Designing a nanobody against a bacterial ACT domain-containing protein

Target, an ACT domain-containing protein from bacteria: MATRKEFSVTMENRPGTLAQMCAELAERNVNVVALMSIEHGGKSLVRMLVDKPAPAVKALDALGYQYSQGEVLTTAVANRPGTLGKVVKVLGEAGVNINYAYLGAEGEGQRHLLLVLSVSDTERGKTLVK

Starting nanobody, numbered sequentially along the chain: EVQLVESGGGLVQPGGSLTLSCAASGFSISFRILAWYRQAPGKKRELVAGIDFNGSTYYMDSVKGRFTISRDNAKNSVYLQMNSLRAEDTAVYYCARVAQTDEDGFYKPYSWGQGTLVTVSS

Here is the predicted structure of the unmutated complex.
């Protein structure tokens, strides 16, 4: 698995706020590679990976959103039954806890997905799936 | 290039009307909150009116009932209809893109047009 930078963004949990963020990212030619959005503490928590972090920072700063960057594990999984399960099983057998997971785009076509993982031990998780 | 261009300012008598226009280019207003601000000589720039994605509006108290903000996404434009104008409405009016910070709905402007002058005088 490779480590990648993840944005965690807090915004109002109301219609149109995610669309506004996406429009500002698109204006700056930032592609969202993977994203999840969930209600948390009365607000929306958005986690995302982007192709161009520097202009993404400019978009988030312009909007005045509270955000942070952290590390997550990523790996490509074949887009077939059982492939995701094999990866997460390896982590479970090694005692590495998964805090959250989501999927994004990987490569051309529909053959692979990008698995995004927040884990309890990033360095150990990084070595367990090649 | 991202631009907001205001037009429609001018000289008008008290009690008169003007319509301000704000034409956007380089981005779509469909997913943006737009607002009008104004700045009188020697004063701070103040929020006048705002309009969100769904057409919901905000007005400062002194213009409520006299001013109407509207948007036309197909023309990529925002308007401010100003009726019953008063001398204290004299200012440079600015169109802005704003973010809504969650603190009681306060707007944070992050881009501005160049402004259009409105003068209300006998």
């Amino acid at each position: 698995m490779a480590t990648r930078k993840e944005f965690s963004v807090t915004m109002e949990n109301r219609p149109g706020t995610l669309a506004q963020m996406c429009a500002e990212l698109a204006e700056r030619n930032v592609n969202v590679v993977a994203l999840m959005s969930i209600e948390h503490g009365g607000k929306s928590l958005v986690r995302m990976l982007v192709d161009k972090p520097a202009p993404a920072v400019k978009a988030l700063d312009a909007l005045g959103y509270q955000y942070s960057q952290g590390e997550v594990l990523t790996t490509a999984v074949a887009n077939r039954p059982g492939t995701l399960g094999k990866v997460v099983k390896v982590l479970g057998e090694a005692g590495v806890n998964i805090n959250y997971a989501y999927l994004g785009a990987e490569g051309e076509g529909q053959r692979h997905l990008l698995l995004v993982l927040s884990v309890s031990d990033t360095e150990r998780g990084k070595t367990l799936v090649k | 290039e991202v631009q907001l261009v205001e037009s429609g300012g001018g000289l008008v008598q008290p009690g008169g009307s003007l319509t301000l226009s704000c034409a956007a280019s380089g981005f779509s207003i469909s997913f943006r909150i737009l607002a009008w601000y104004r700045q009188a000589p020697g004063k701070k720039r103040e929020l006048v009116a705002g309009i969100d994605f769904n057409g919901s509006t905000y007005y400062m108290d002194s213009v409520k009932g006299r001013f109407t903000i509207s948007r036309d996404n197909a023309k990529n434009s925002v308007y401010l209809q100003m009726n019953s104008l008063r001398a204290e409405d004299t200012a440079v009016y600015y169109c802005a893109r704003v973010a809504q910070t969650d603190e009681d709905g306060f707007y944070k402007p992050y881009s501005w047009g160049q402004g259009t002058l409105v003068t209300v005088s006998s």

All structures and binding outcomes described here are computed, and none is measured.

Q: What does Phe27Tyr/Val98Tyr do to the starting nanobody? Phe27 in CDR1 grazes target Glu27, and the backbone of Val98 in CDR3 hydrogen-bonds to target Gln20.

A: The predicted effect is negative, so the starting design remains the current lead. No reliable binding pose emerges, leaving no contacts to explain why.

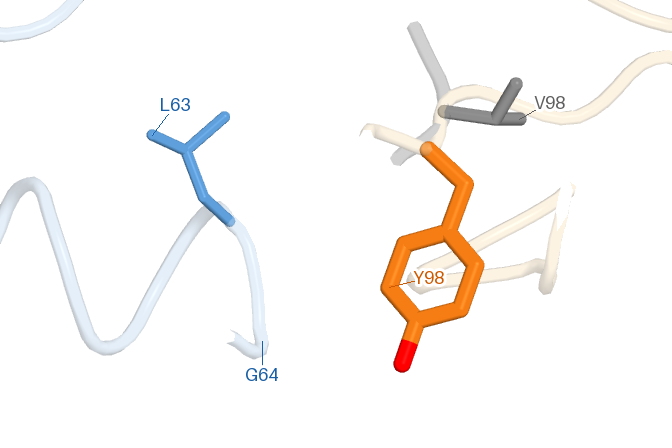
Val98Tyr near target Leu63 and Gly64, with the old side chain gray, the new one orange and target residues blue. Throughout, dashed lines are the polar contacts of just the one model drawn; the text follows the consensus of the predictions, so the two can differ.

Q: What about Phe31Tyr/Ala99Gly? Phe31 in CDR1 rests against target Ala19, and Ala99 in CDR3 against target Leu63.

A: This mutant is favored by the calculation and becomes the current lead. Tyr31 keeps its contact, while Gly99 only brushes target Ala62 and Leu63. In CDR2, Asp52 gains a salt bridge to target Arg14, and Phe53 gains packing against target Arg14 and Thr17. The pair may let CDR2 settle closer, though neither swap is tested alone.

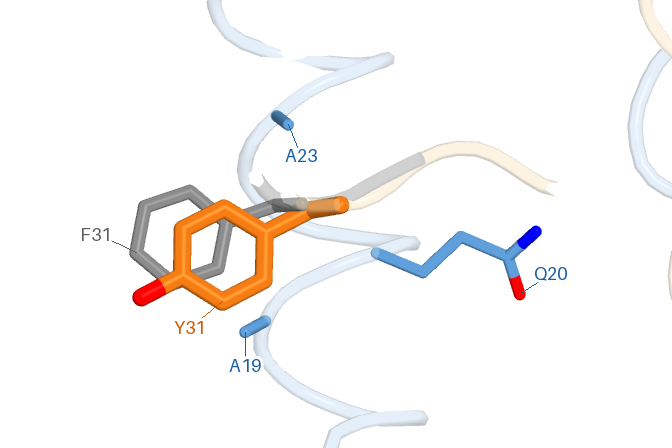
Phe31Tyr beside target Ala19, Gln20 and Ala23.

Q: How does Asp52Asn/Thr101His fare? Asp52 pairs with target Arg14, while Thr101 in CDR3 has no steady partner.

A: It is predicted to be damaging. Asn52 loses the salt bridge, His101 merely grazes target Arg14, and binder Phe53 loses its added packing. A neutral amide probably holds arginine less well than a carboxylate does.

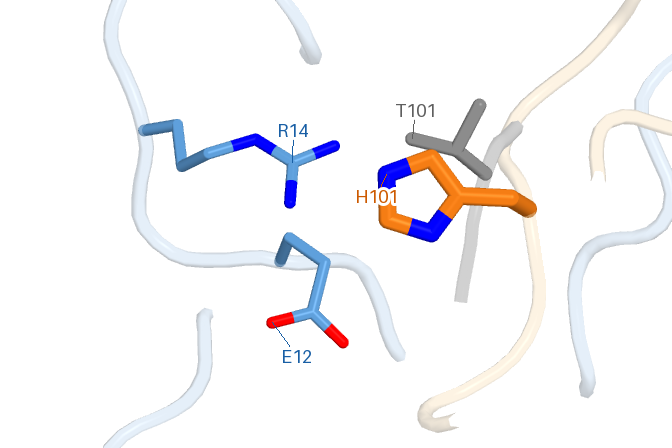
Thr101His near target Glu12 and Arg14.

Q: And Arg32His/Asn54Tyr? Arg32 in CDR1 lies against target Ala23 and forms salt bridges with Glu24 and Glu27 on the same helix. Asn54 in CDR2 skims target Arg14.

A: The predicted effect is strongly negative. No dependable complex is found. Histidine, shorter and mostly uncharged, probably cannot bridge both glutamates, although Tyr54 may contribute.

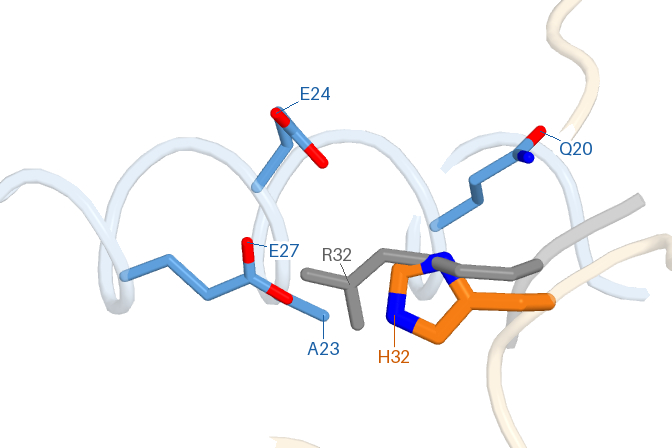
Arg32His beside target Ala23, Glu24 and Glu27.

Q: What happens with Tyr110Glu? This CDR3 tyrosine hydrogen-bonds to target Glu24 and leans on target Glu24 and Ala62.

A: The calculation strongly disfavors it and cannot place the nanobody reliably. The likely cause is losing the ring's packing while bringing a negative charge next to a target glutamate.

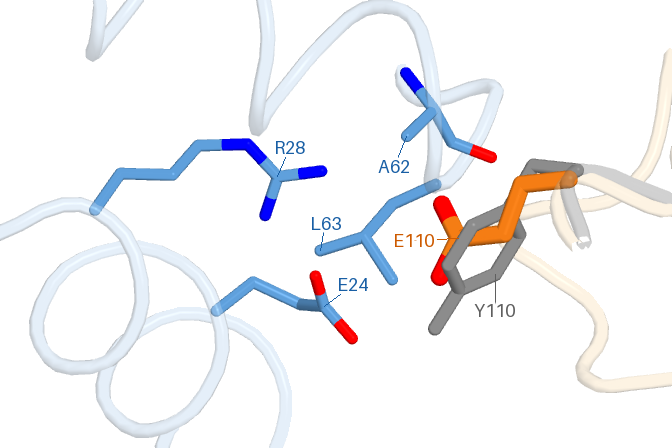
Tyr110Glu, laid onto the earlier design's pose, near target Glu24, Arg28, Ala62 and Leu63.

Q: What does Arg97Lys/Tyr110Phe change? Arg97 in CDR3 forms salt bridges with target Glu24 and Glu27, and Tyr110 contacts target Glu24 and Ala62.

A: It is predicted to be tolerated, with no clear gain, so the current lead stays. Lys97 keeps both bridges. Phe110 loses the hydrogen bond but lies against target Glu24, Ala62 and Leu63. Positive charge at 97 and a ring at 110 seem to matter more than the exact residues.

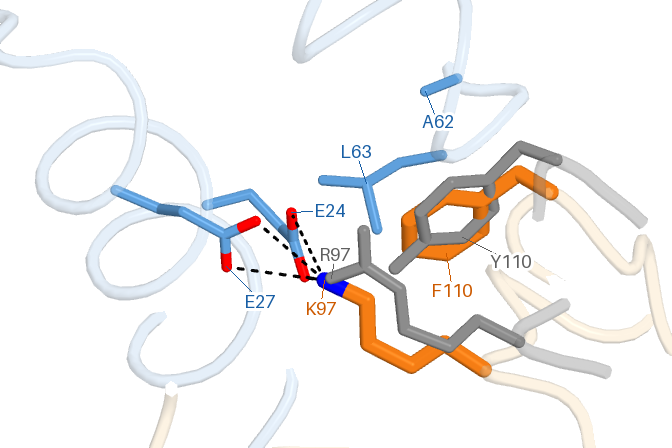
Arg97Lys/Tyr110Phe with target Glu24, Glu27, Ala62 and Leu63.

Q: What follows from Phe53Ala? This CDR2 ring covers target Arg14, Gly16, Thr17 and Gln20.

A: The predicted effect is negative. Ala53 makes no lasting contact, and binder Tyr31 and Asp52 lose their partners too. A methyl group apparently cannot fill the ring's space or support the neighboring contacts.

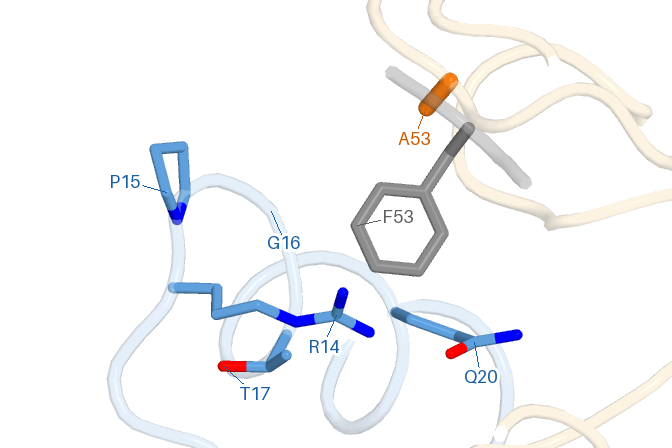
Phe53Ala facing target Arg14, Gly16, Thr17 and Gln20.

Q: How about Tyr31Phe/Arg97Leu? Tyr31 touches target Ala19, and Arg97 bridges target Glu24 and Glu27.

A: This mutant is predicted to be severely damaging, and its docking is uncertain. Since the starting design docks with Phe31, the lost charge at 97 is the likelier cause.

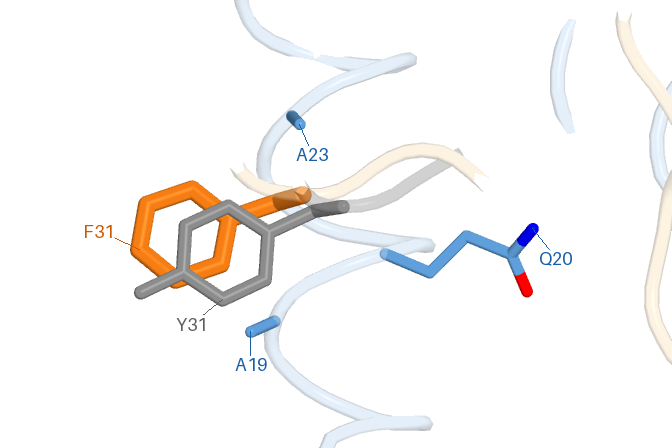
Tyr31Phe beside target Ala19, Gln20 and Ala23.

Q: What is the effect of Asp102Ser? In the current lead, this CDR3 aspartate has no steady target contact.

A: The predicted effect is neutral, and the swap is not kept. Ser102 also stays free of the target, which probably explains the indifference, although binder Gln100 gains a hydrogen bond to target Glu12.

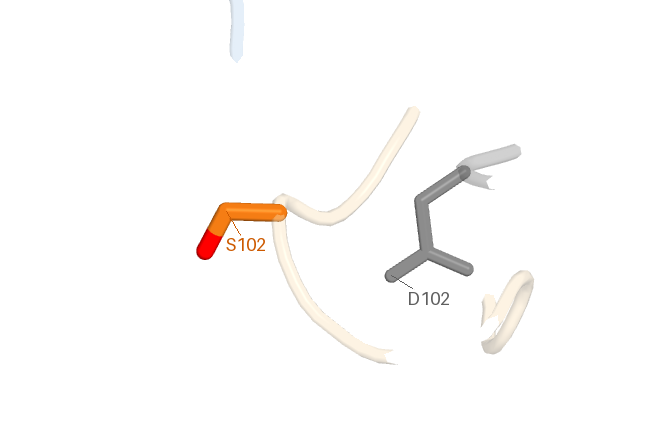
Asp102Ser, with the old binder laid onto the new pose and no target residue close enough to draw.

Q: What does Arg32Tyr/Asp52Gln do? Arg32 pairs with target Glu24 and Glu27, and Asp52 with target Arg14.

A: It is heavily disfavored by the calculation, with no trustworthy pose. Both new side chains are neutral, so salt bridges are presumably lost at two separate places.

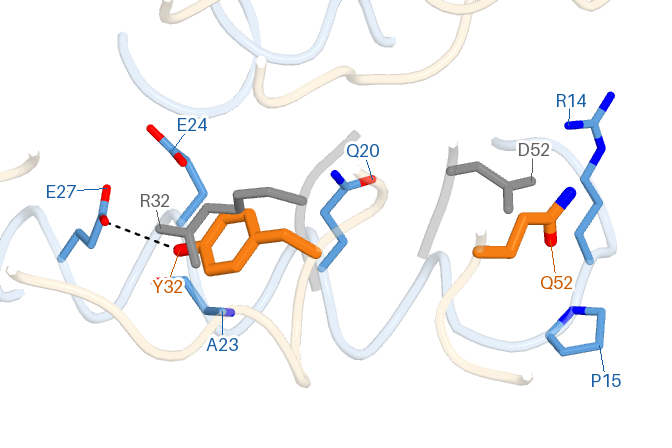
Arg32Tyr/Asp52Gln with target Arg14, Glu24 and Glu27.

Q: And Gly99Arg/Tyr110Thr? Gly99 lightly touches target Ala62 and Leu63, while Tyr110 sits against target Glu24 and Ala62.

A: A large negative effect is predicted, and the binding arrangement is unresolved. Arginine may crowd the space at 99, and threonine probably cannot replace the ring at 110. Either could be responsible.

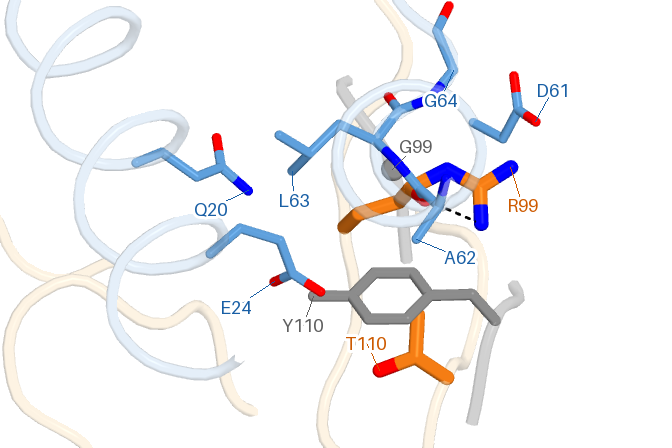
Gly99Arg/Tyr110Thr among target Gln20, Glu24, Ala62 and Leu63.

Q: How does Tyr31Val/Arg32His compare? These CDR1 neighbors line a target helix, Tyr31 at its Ala19 and Arg32 at its Ala23, Glu24 and Glu27.

A: The pair is predicted to be very damaging and yields no convincing complex. Every mutant lacking Arg32 fares this way, suggesting that its charge and reach matter, though it is never swapped alone.

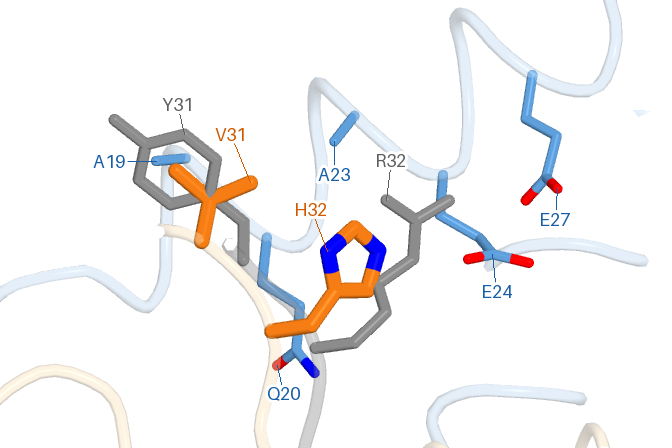
Tyr31Val/Arg32His along target Ala19, Ala23, Glu24 and Glu27.

Q: What about Gly55Leu/Lys108Asn? Gly55 in CDR2 has no steady contact, and Lys108 in CDR3 hydrogen-bonds to the backbone of target Asp61.

A: The predicted effect is positive, and both swaps enter the current lead. Asn108 bonds to the backbone of target Asp61 and Ala62, while Leu55 finds no partner. The short amide may suit this helix end, but an indirect contribution from Leu55 remains possible.

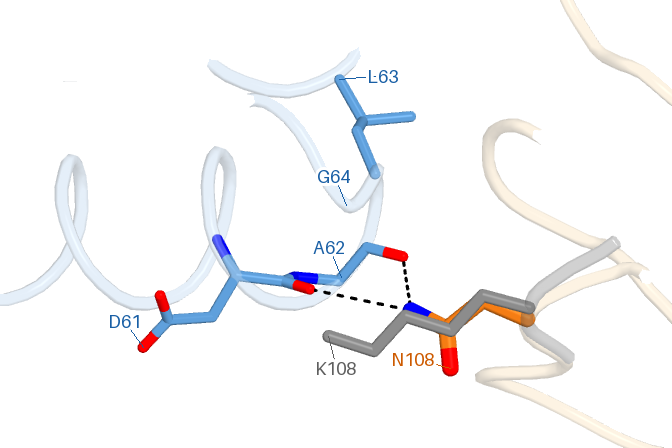
Lys108Asn beside target Asp61, Ala62, Leu63 and Gly64.

Q: What happens with Gln100Arg? Gln100 in CDR3 shares a backbone-to-backbone hydrogen bond with target Leu63 and rests on target Tyr65.

A: The swap is predicted to be advantageous and is carried forward. Arg100 keeps both contacts, and also lies against target Gly64 and hydrogen-bonds to its backbone. Its longer side chain probably brings a hydrogen-bond donor within reach of that loop.

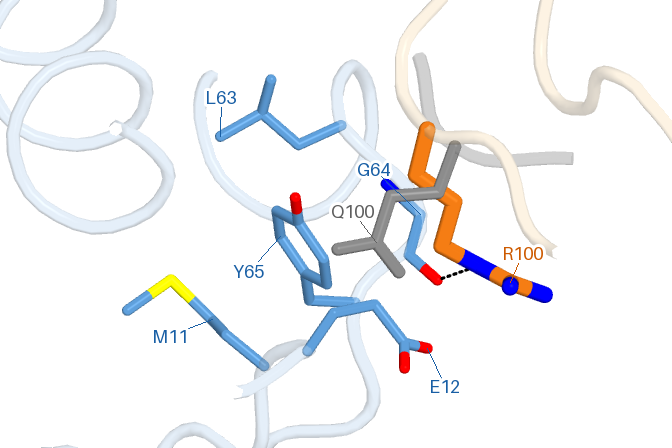
Gln100Arg near target Glu12, Leu63, Gly64 and Tyr65.

Q: How does Tyr58Asn/Asn108Tyr fare? Tyr58 in CDR2 has no lasting contact, and Asn108 now bonds to the backbone of target Asp61.

A: This mutant is disfavored by the calculation. Tyr108 loses that bond and only grazes target Leu63, while binder Asp52 and Phe53 release target Arg14. A bulky ring may fit the helix end poorly, though the swap at 58 could also matter.

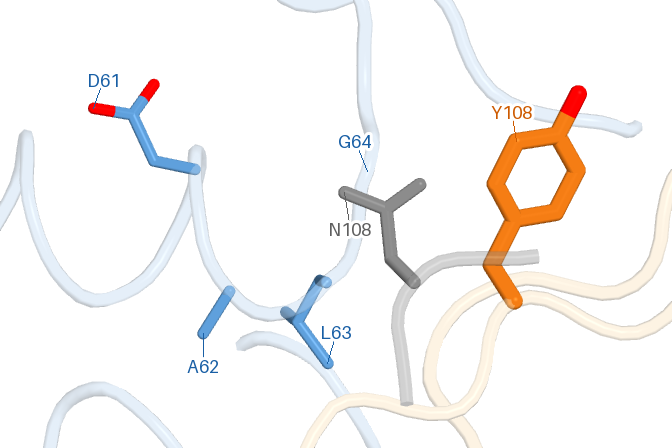
Asn108Tyr beside target Asp61, Ala62, Leu63 and Gly64.

Q: What does Arg97Asn/Arg100Leu do? Arg97 bridges target Glu24 and Glu27, and Arg100 engages target Leu63, Gly64 and Tyr65.

A: Severe damage is predicted, with no reliable placement of the nanobody. Asparagine cannot form salt bridges and leucine's side chain cannot donate hydrogen bonds, so both sites plausibly suffer.

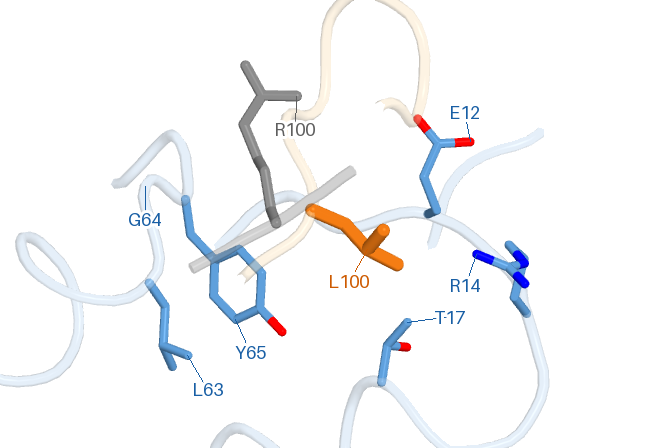
Arg100Leu near target Arg14, Leu63, Gly64 and Tyr65.

Q: And Ile33Leu/Asp52Ser? Ile33 in CDR1 brushes target Arg14 and Gln20, and Asp52 pairs with that same arginine.

A: The predicted effect is negative. Leu33 still skims target Gln20, but Ser52 has no steady partner, and binder Asn54 loses a hydrogen bond to the backbone of target Pro15. As in the other mutants at 52, the missing negative charge is a likely cause.

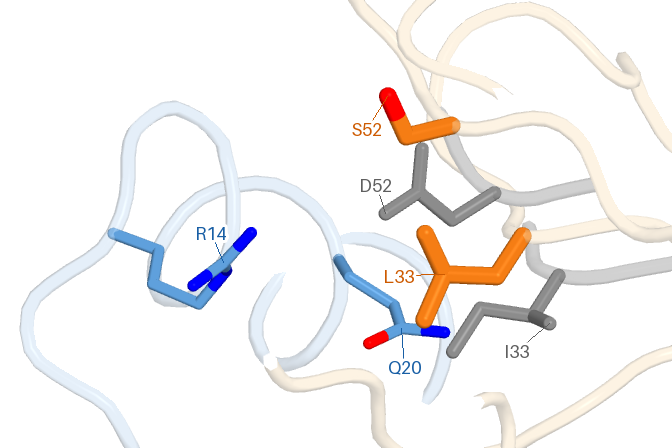
Ile33Leu/Asp52Ser with target Arg14 and Gln20.

Q: What follows from Arg100Trp? Arg100 hydrogen-bonds to the backbone of target Leu63 and Gly64 and lies against target Gly64 and Tyr65.

A: It is strongly disfavored by the calculation. Trp100 retains target Leu63 and Tyr65 but trades target Gly64 for Arg14. Binder Phe53 loses target Arg14, and binder Gly99 loses a backbone hydrogen bond to target Gln20. The rigid indole seems to unsettle nearby contacts as well as giving up arginine's bond.

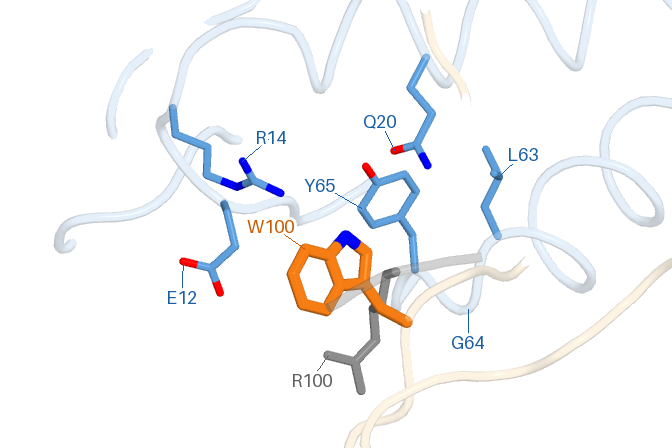
Arg100Trp among target Arg14, Gln20, Leu63, Gly64 and Tyr65.

The best design carries Phe31Tyr/Gly55Leu/Ala99Gly/Gln100Arg/Lys108Asn. It is strongly favored over the start by the calculation, and its interface is predicted with confidence.

Final sequence: EVQLVESGGGLVQPGGSLTLSCAASGFSISYRILAWYRQAPGKKRELVAGIDFNLSTYYMDSVKGRFTISRDNAKNSVYLQMNSLRAEDTAVYYCARVGRTDEDGFYNPYSWGQGTLVTVSS

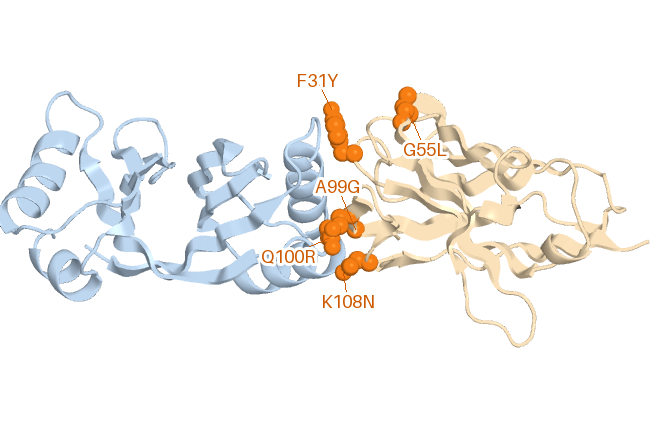
The whole final complex, with the target pale blue, the binder pale orange and side chains that differ from the start as orange spheres.

Against this target, the predictions favor complementary charges: long, positive side chains at binder positions 32 and 97 facing target Glu24 and Glu27, and aspartate at 52 facing target Arg14. They favor aromatic rings at 53, over target Arg14, Gly16, Thr17 and Gln20, and at 110, against target Glu24 and Ala62. Lysine at 97 and phenylalanine at 110 are tolerated together.

Along the target backbone from Asp61 to Gly64, the predictions favor hydrogen-bond donors, with binder Arg100 the best supported. Asn108 with Leu55, and Tyr31 with Gly99, are favored as pairs. The calculations argue against neutralizing binder positions 32, 52 or 97, removing the rings at 53 or 110, and placing tryptophan at 100. With less certainty, they also discourage arginine at 99 and tyrosine at 108.